Our target is an N5-glutamine methyltransferase of the HemK family, from unclassified Nitrobacter.
Target sequence: MRTTYAVKASAALTVGEIGTGSGILALSAACAGASKVVALDINPAAVAAAATNATQNQMSHIVEARLSDLLSAVEIDECFDVIISSPPSFAGEPKDMIDRAWHAGDGYRHLEGLFGQSYSHLKSRGEMLILLSSDTNVALFKEWATNVGFSWQQVANKSIGVETFMIFHLCK
Binder sequence we start from, the parent sequence: MEYINFDDDDDDDDEENLKKSKKMYEQFKKYLEKKKKENKEISKGDILKFIKVTLVYLFYLKIFLKKR
Every structure and every change in binding described here is computed, by a model that scores predicted interfaces, and none of it has been measured.

The first design makes two changes on the binder's second helix, K52H and Y60R. Affinity of the binder for the target following these changes, with the parent sequence as reference, is predicted to decrease. Lys52 only grazes the target, while His52 settles against the target's Val155, Ala156 and Ile167. Tyr60 lies on the target's Lys158. Arg60 puts a second positive charge beside that lysine, and the binder's Asp11 loses its salt bridge with it. Repulsion between like charges may be the cost. The parent stays as it was.

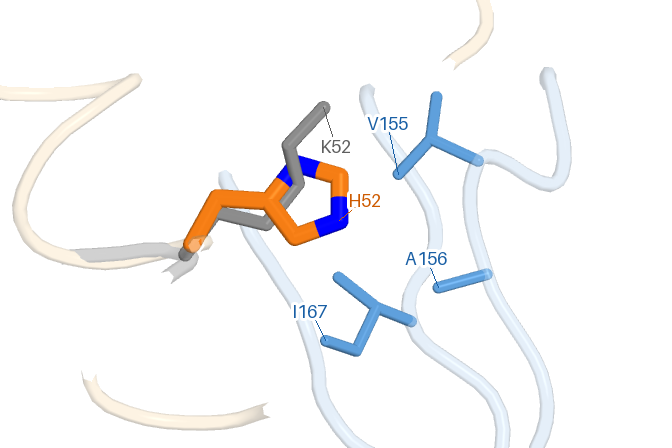
K52H in close-up, with the old side chain in gray, the new one in orange and the target's Val155, Ala156 and Ile167 in blue. Only one of the repeated predictions is pictured each time, with dashes for its possible hydrogen bonds; the discussion ignores those that don't recur across predictions.

Next, two loop changes, E2F and I42S. The target is predicted to associate with this variant much less readily than with the parent sequence. In the parent, Glu2 lightly touches the target's Val155, and Ile42, in the loop between the helices, brushes Ser10, Ala11, Leu13, Ala32 and Gly33. The model can't place either new side chain with confidence, so the contacts don't tell us why the drop is so large. We keep the parent.

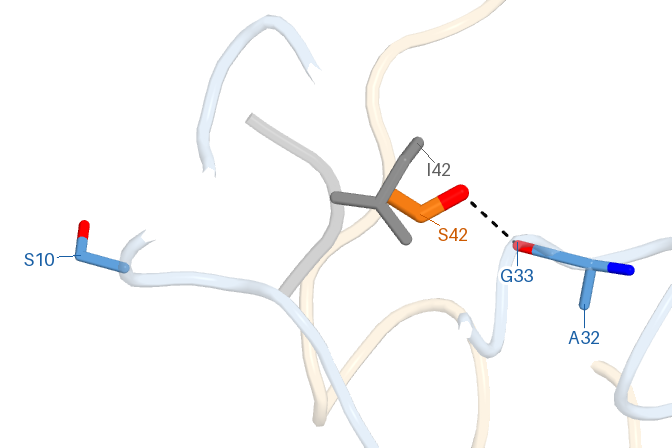
I42S in close-up, with the target's Ser10, Ala32 and Gly33.

Now M1Q and F6Y, both in the loop that opens the binder. This pair is worth a look, because it isn't predicted to move binding to the target. Met1 rests on the target's Leu129, Val155 and His169, and Phe6 on Ala156, Asn157 and Lys158. Gln1 and Tyr6 hold none of these steadily. Asp11 also loses its salt bridge with Lys158. On contacts alone we'd expect a penalty, and they don't explain its absence. The parent is unchanged.

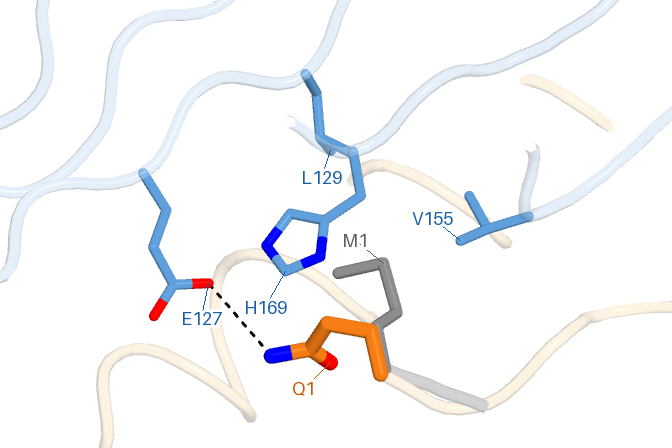
M1Q in close-up, with the target's Glu127, Leu129, Val155 and His169.

The next design pairs Y3N, in the opening loop, with K52T, on helix 2. Following these changes, the target is expected to be bound about as well as by the parent sequence. Tyr3 packs on the target's Gln154, Val155 and Ala156 and hydrogen-bonds to Asn157, and Asn3 keeps none of that. Thr52 does pack on the target's Ile167, where Lys52 was only grazing. Whether one offsets the other, the pair can't tell us. The parent carries on.

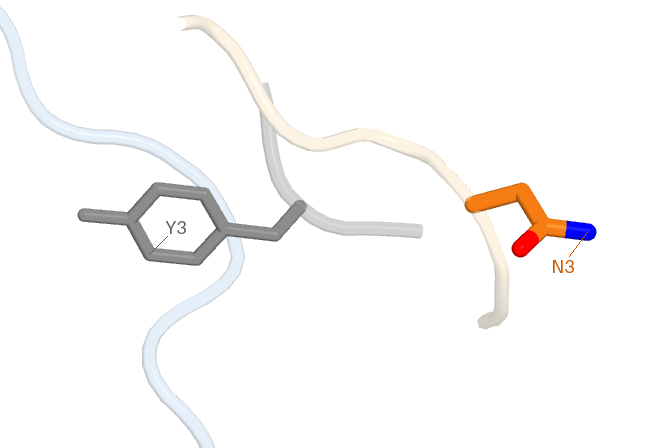
Y3N in close-up, the old binder laid onto the new pose, with no target residue close enough to be drawn.

Here we have K29Y on helix 1 and I51L on helix 2. Under this variant, interaction with the target is predicted to be essentially unaffected. Position 29 has no steady contact with the target before or after. Leu51 keeps Ile51's packing on the target's Ser28, Ala29 and Ile84 but gives up Leu129. Leucine and isoleucine are equally greasy and alike in size, which probably explains the small effect. The parent stands.

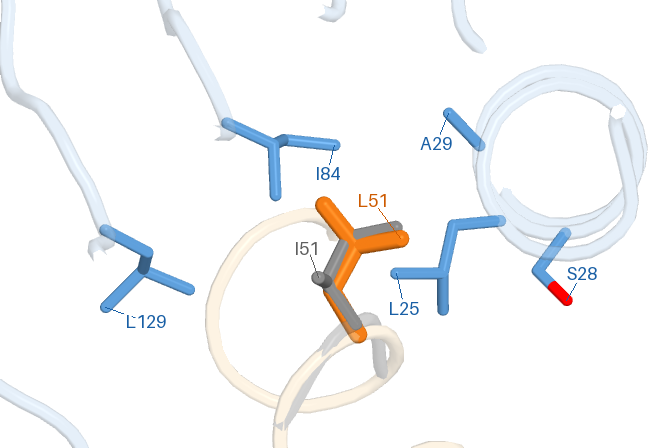
I51L in close-up, with the target's Leu25, Ser28, Ala29, Ile84 and Leu129.

Then N17D on helix 1, with L48V on helix 2. Affinity following these changes, against the parent sequence, is predicted to decrease. Asp17 gains a salt bridge with the target's Lys158, but Asp11 loses its own with the same lysine. Leu48 packs on the target's Val82, Glu127 and Leu129, and Val48 no longer reaches Glu127. Valine is shorter, so it may fill this spot less well. The parent remains.

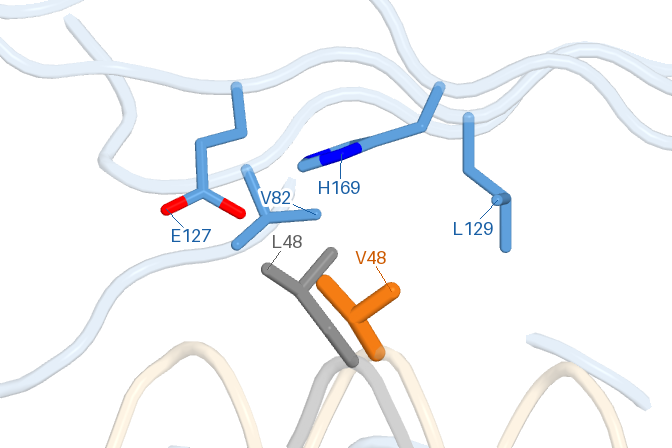
L48V in close-up, with the target's Val82, Glu127, Leu129 and His169.

The next design combines F6M, in the opening loop, with F59I, on helix 2. The target is predicted to associate with this variant more readily than with the parent sequence. Met6 still packs on the target's Asn157 and Lys158, and its backbone now hydrogen-bonds to Asn157's. Ile59 trades Phe59's contacts with Ile160 and Phe165 for one with Phe90, and keeps Lys158. Nearby, Tyr3 gains a hydrogen bond to Gln154, and Ile4 and Asp7 each gain one to Asn157. Those added bonds may help, though we can't say which change deserves the credit. Both go forward, in a new parent sequence.

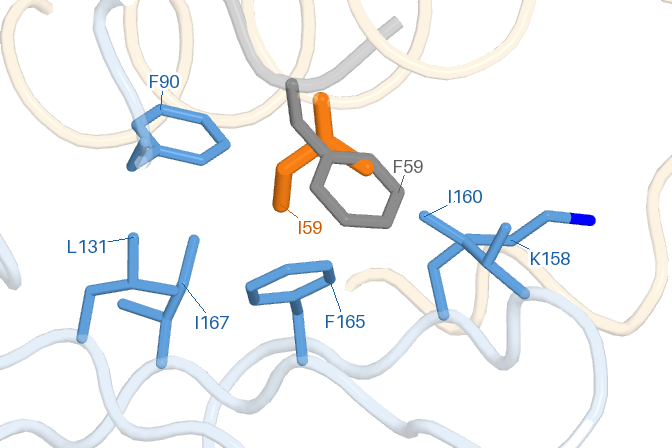
F59I in close-up, with the target's Phe90, Leu131, Lys158, Ile160, Phe165 and Ile167.

On that parent we try I42V and I59M. The pair is worth a look, because it is predicted to impair binding to the target badly. Val42, like Ile42, makes only light contact. Met59 packs on the target's Lys158 and Phe165 but leaves Phe90. The hydrogen bonds from Ile4, Met6 and Asp7 to Asn157 disappear too. Losing the greasy contact with Phe90 may be part of the cost. The parent is kept.

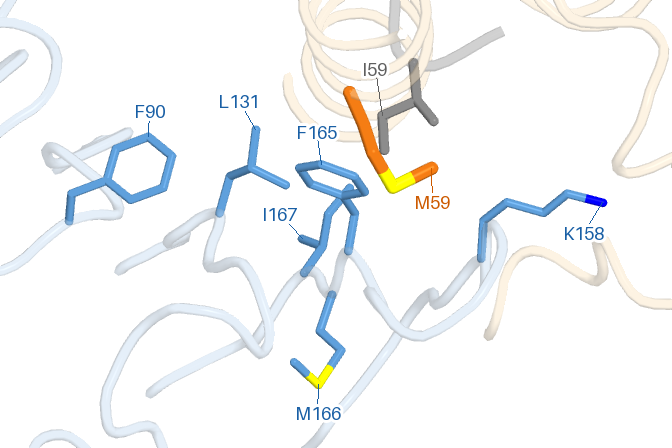
I59M in close-up, with the target's Phe90, Leu131, Lys158, Phe165, Met166 and Ile167.

Next come Y3F, in the opening loop, and L58R, on helix 2. Following these changes, the target is expected to be bound worse than by the parent sequence. Phe3 has no hydroxyl, and the hydrogen bonds to the target's Gln154 and Asn157 go. But Y3N also lost its bond to Asn157, with no predicted penalty for that pair. Leu58 packs on Ile24 and Phe90, and Arg58 keeps only Ile24. A charge among greasy side chains looks the likelier problem. The parent stays.

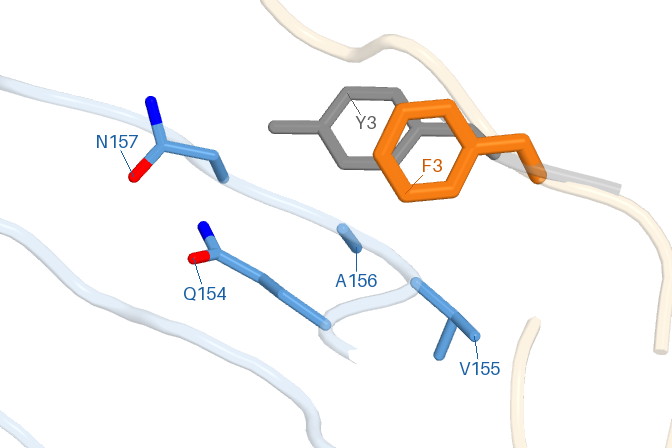
Y3F in close-up, with the target's Gln154, Val155, Ala156 and Asn157.

Now L48N with I59M, both on helix 2. Under this variant, interaction with the target is predicted to be strongly disfavoured. Asn48 gains a hydrogen bond to the target's Glu127 but gives up Leu48's packing on Val82 and Leu129. Met59 again leaves Phe90, this time for Leu131 and Phe165. Polar Asn48 probably suits its greasy neighbours poorly, but Met59 may share the blame. We hold on to the parent.

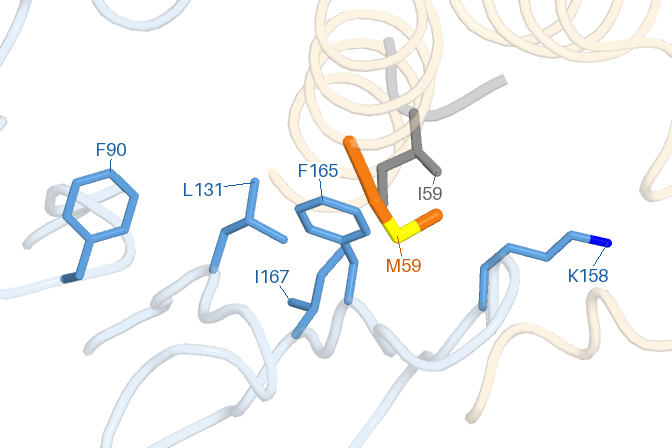
I59M in close-up, in the design that also carries L48N, with the target's Phe90, Leu131, Lys158, Phe165 and Ile167.

The next pair is I42L, in the loop between the helices, and L55F, on helix 2. Affinity following these changes, relative to the parent sequence, is predicted to decrease. Leu42 now packs on the target's Gly33. Leu55 sits on Leu25 and Ile167, and Phe55 adds Ile84, Ser86 and Leu131. So there is more contact and a poorer prediction. The larger ring may be crowded here, and Lys29 and Phe50 both lose their packing on Cys31. The parent is retained.

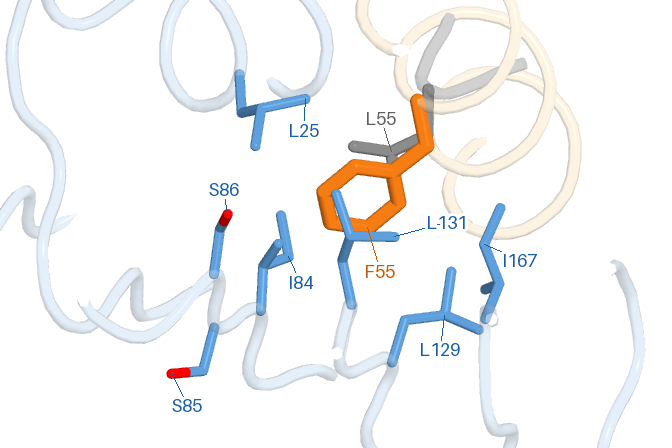
L55F in close-up, with the target's Leu25, Ile84, Ser85, Ser86, Leu129, Leu131 and Ile167.

Here are E41S, just before helix 2, and L55E, on it. The target is predicted to associate with this variant less readily than with the parent sequence. Glu41 packs on the target's Lys8, which Ser41 merely grazes. Glu55 keeps Leu25 and Ile167 and adds a hydrogen bond to Ser86. That bond may not repay putting a charge against greasy side chains. The parent is untouched.

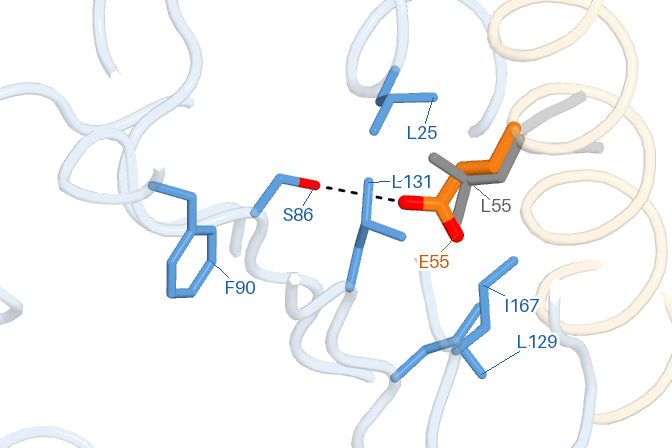
L55E in close-up, with the target's Leu25, Ser86, Phe90, Leu129, Leu131 and Ile167.

Then D11W, in the opening loop, and I47Y, on helix 2. This pair is worth a look, because it is predicted to impair binding to the target severely. Trp11 makes no steady contact, so Asp11's salt bridge with the target's Lys158 is gone. Tyr47 keeps Leu13 and Ala34, adds Ala32 and Gly33, and hydrogen-bonds to Gly33's backbone. Losing a negative charge beside a lysine may matter, but Tyr47 could be at fault as well. The parent holds.

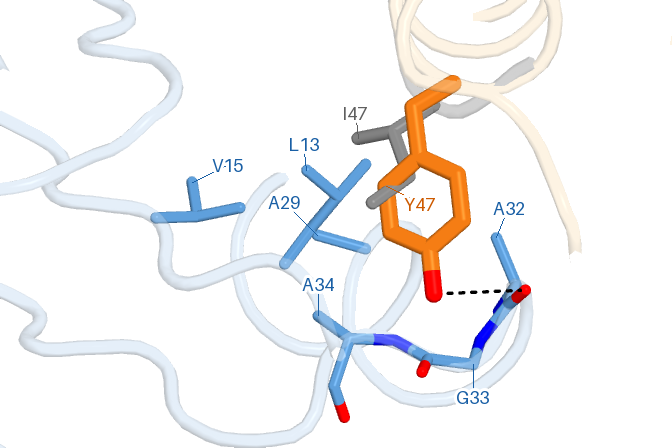
I47Y in close-up, with the target's Leu13, Val15, Ala29, Ala32, Gly33 and Ala34.

Next, neighbours on helix 2, I51V and K52Q. Following these changes, the target is expected to be bound better than by the parent sequence. Val51 keeps the target's Ala29, Ile84 and Leu129 and lets go of Ser28. Lys52 packs on Val155, while Gln52's side chain hydrogen-bonds to that residue's backbone. Ile47 picks up Val15 and Ala29. Several hydrogen bonds from the opening loop vanish, so they can't be essential. Gln52's uncharged, polar side chain may suit this spot, though Val51 could contribute. Both changes are carried into a new parent sequence.

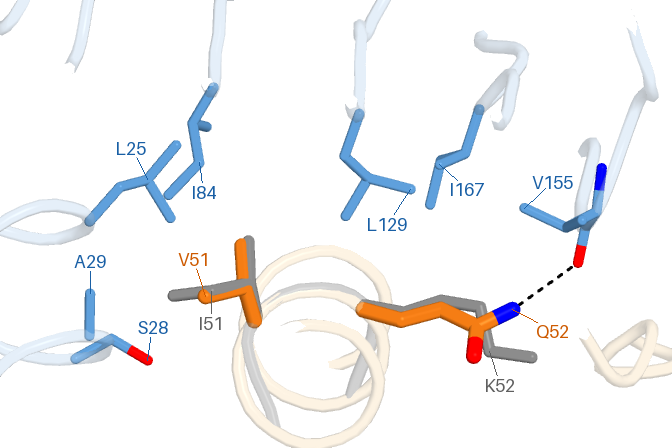
I51V and K52Q in close-up, with the target's Leu25, Ser28, Ala29, Ile84, Leu129, Val155 and Ile167.

On this parent, L48K and K62L, again on helix 2. Under this variant, interaction with the target is predicted to be strongly disfavoured. Lys48 keeps the target's Val82 and Glu127 and adds a salt bridge with Glu127. Leu62 keeps Phe165 but loses Phe90. The new salt bridge evidently doesn't rescue the pair, and a charge beside Val82 may be unwelcome. The parent stays put.

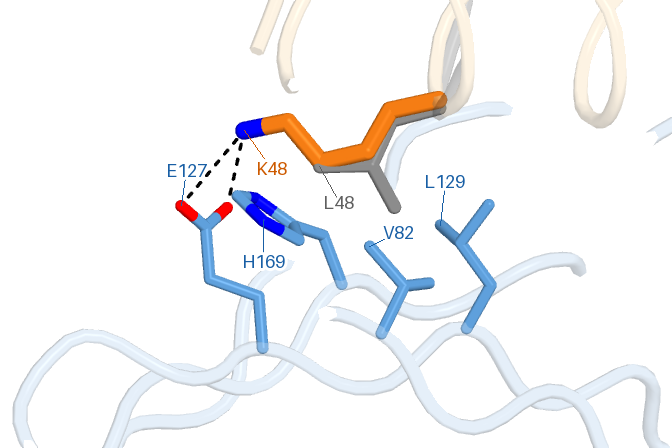
L48K in close-up, with the target's Val82, Glu127, Leu129 and His169.

Now M1L and N5D, in the opening loop. Affinity following these changes, with the parent sequence as reference, is predicted to be maintained. Leu1 keeps the target's Val155 and His169 and loses Leu129. Position 5 has no steady contact either way. One greasy side chain replacing another is probably a mild change. The parent is not replaced.

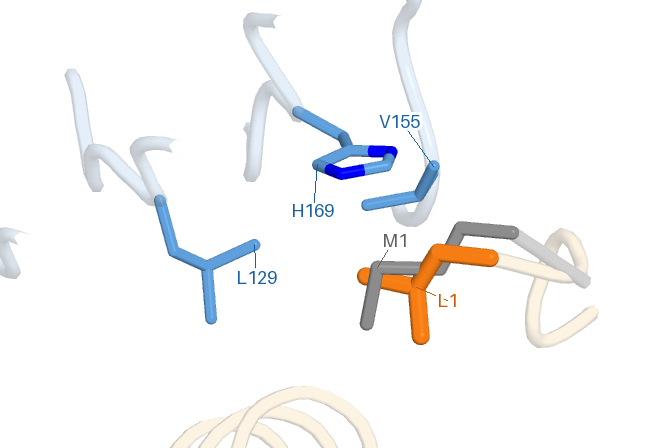
M1L in close-up, with the target's Leu129, Val155 and His169.

Then I4Y, in the opening loop, and I47L, on helix 2. The target is predicted to associate with this variant far less readily than with the parent sequence. Ile4 and the target's Val155 are joined backbone to backbone, and with Tyr4 that bond is lost. Leu47 swaps Ala29 for Val82 and otherwise keeps its packing. The lost backbone bond may weigh more, but the pair leaves that open. The parent stands.

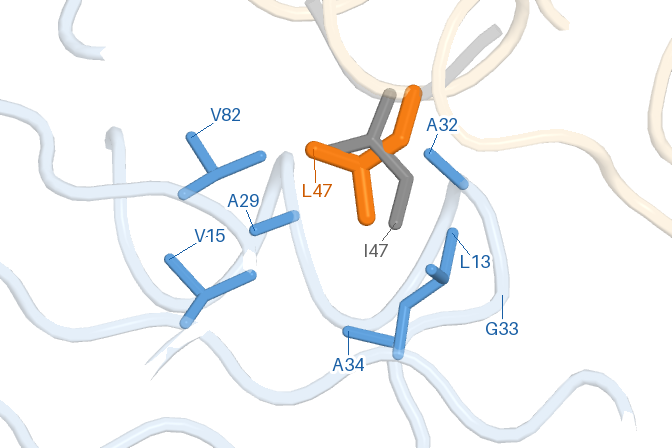
I47L in close-up, with the target's Leu13, Val15, Ala29, Ala32, Gly33, Ala34 and Val82.

So the best design overall is the parent sequence carrying F6M, F59I, I51V and K52Q, and it is predicted to bind far better than the binder we started from.
Best binder sequence: MEYINMDDDDDDDDEENLKKSKKMYEQFKKYLEKKKKENKEISKGDILKFVQVTLVYLIYLKIFLKKR

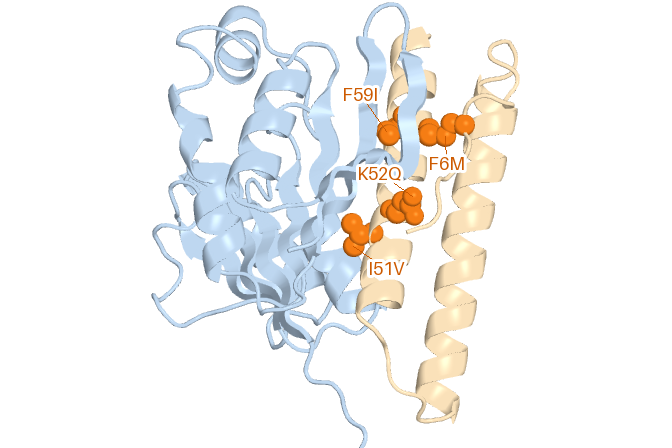
The whole final complex, target in pale blue and binder in pale orange, with the side chains that differ from the start as orange spheres.

What does this target want from a binder? Every design here carries two changes, so these are leanings in the predictions. Helix 2 carries most of the interface, and it wants greasy side chains of the right size. At 48, leucine is favored: valine, asparagine and lysine all sit in weaker pairs. At 55, leucine again, since both phenylalanine and glutamate come with losses. At 58, keep leucine and avoid arginine. At 47, keep isoleucine, and at 51, isoleucine, leucine and valine all look tolerable. At 59, isoleucine is favored, and methionine appears in two pairs that do very badly. Position 52 has greasy neighbours too, yet glutamine, which can reach Val155's backbone, belongs to a better pair.

Charge matters around the target's Lys158: the predictions favor keeping Asp11 and avoiding a positive charge at 60. Lys44, never changed here, pairs with the target's Glu127 and is sensible to keep. In the opening loop, Ile4 is best left alone, while 1 and 3 look more forgiving, and methionine at 6 is part of a better pair. Above all, an extra contact or hydrogen bond is no guarantee: several designs gain one and are still predicted to bind worse.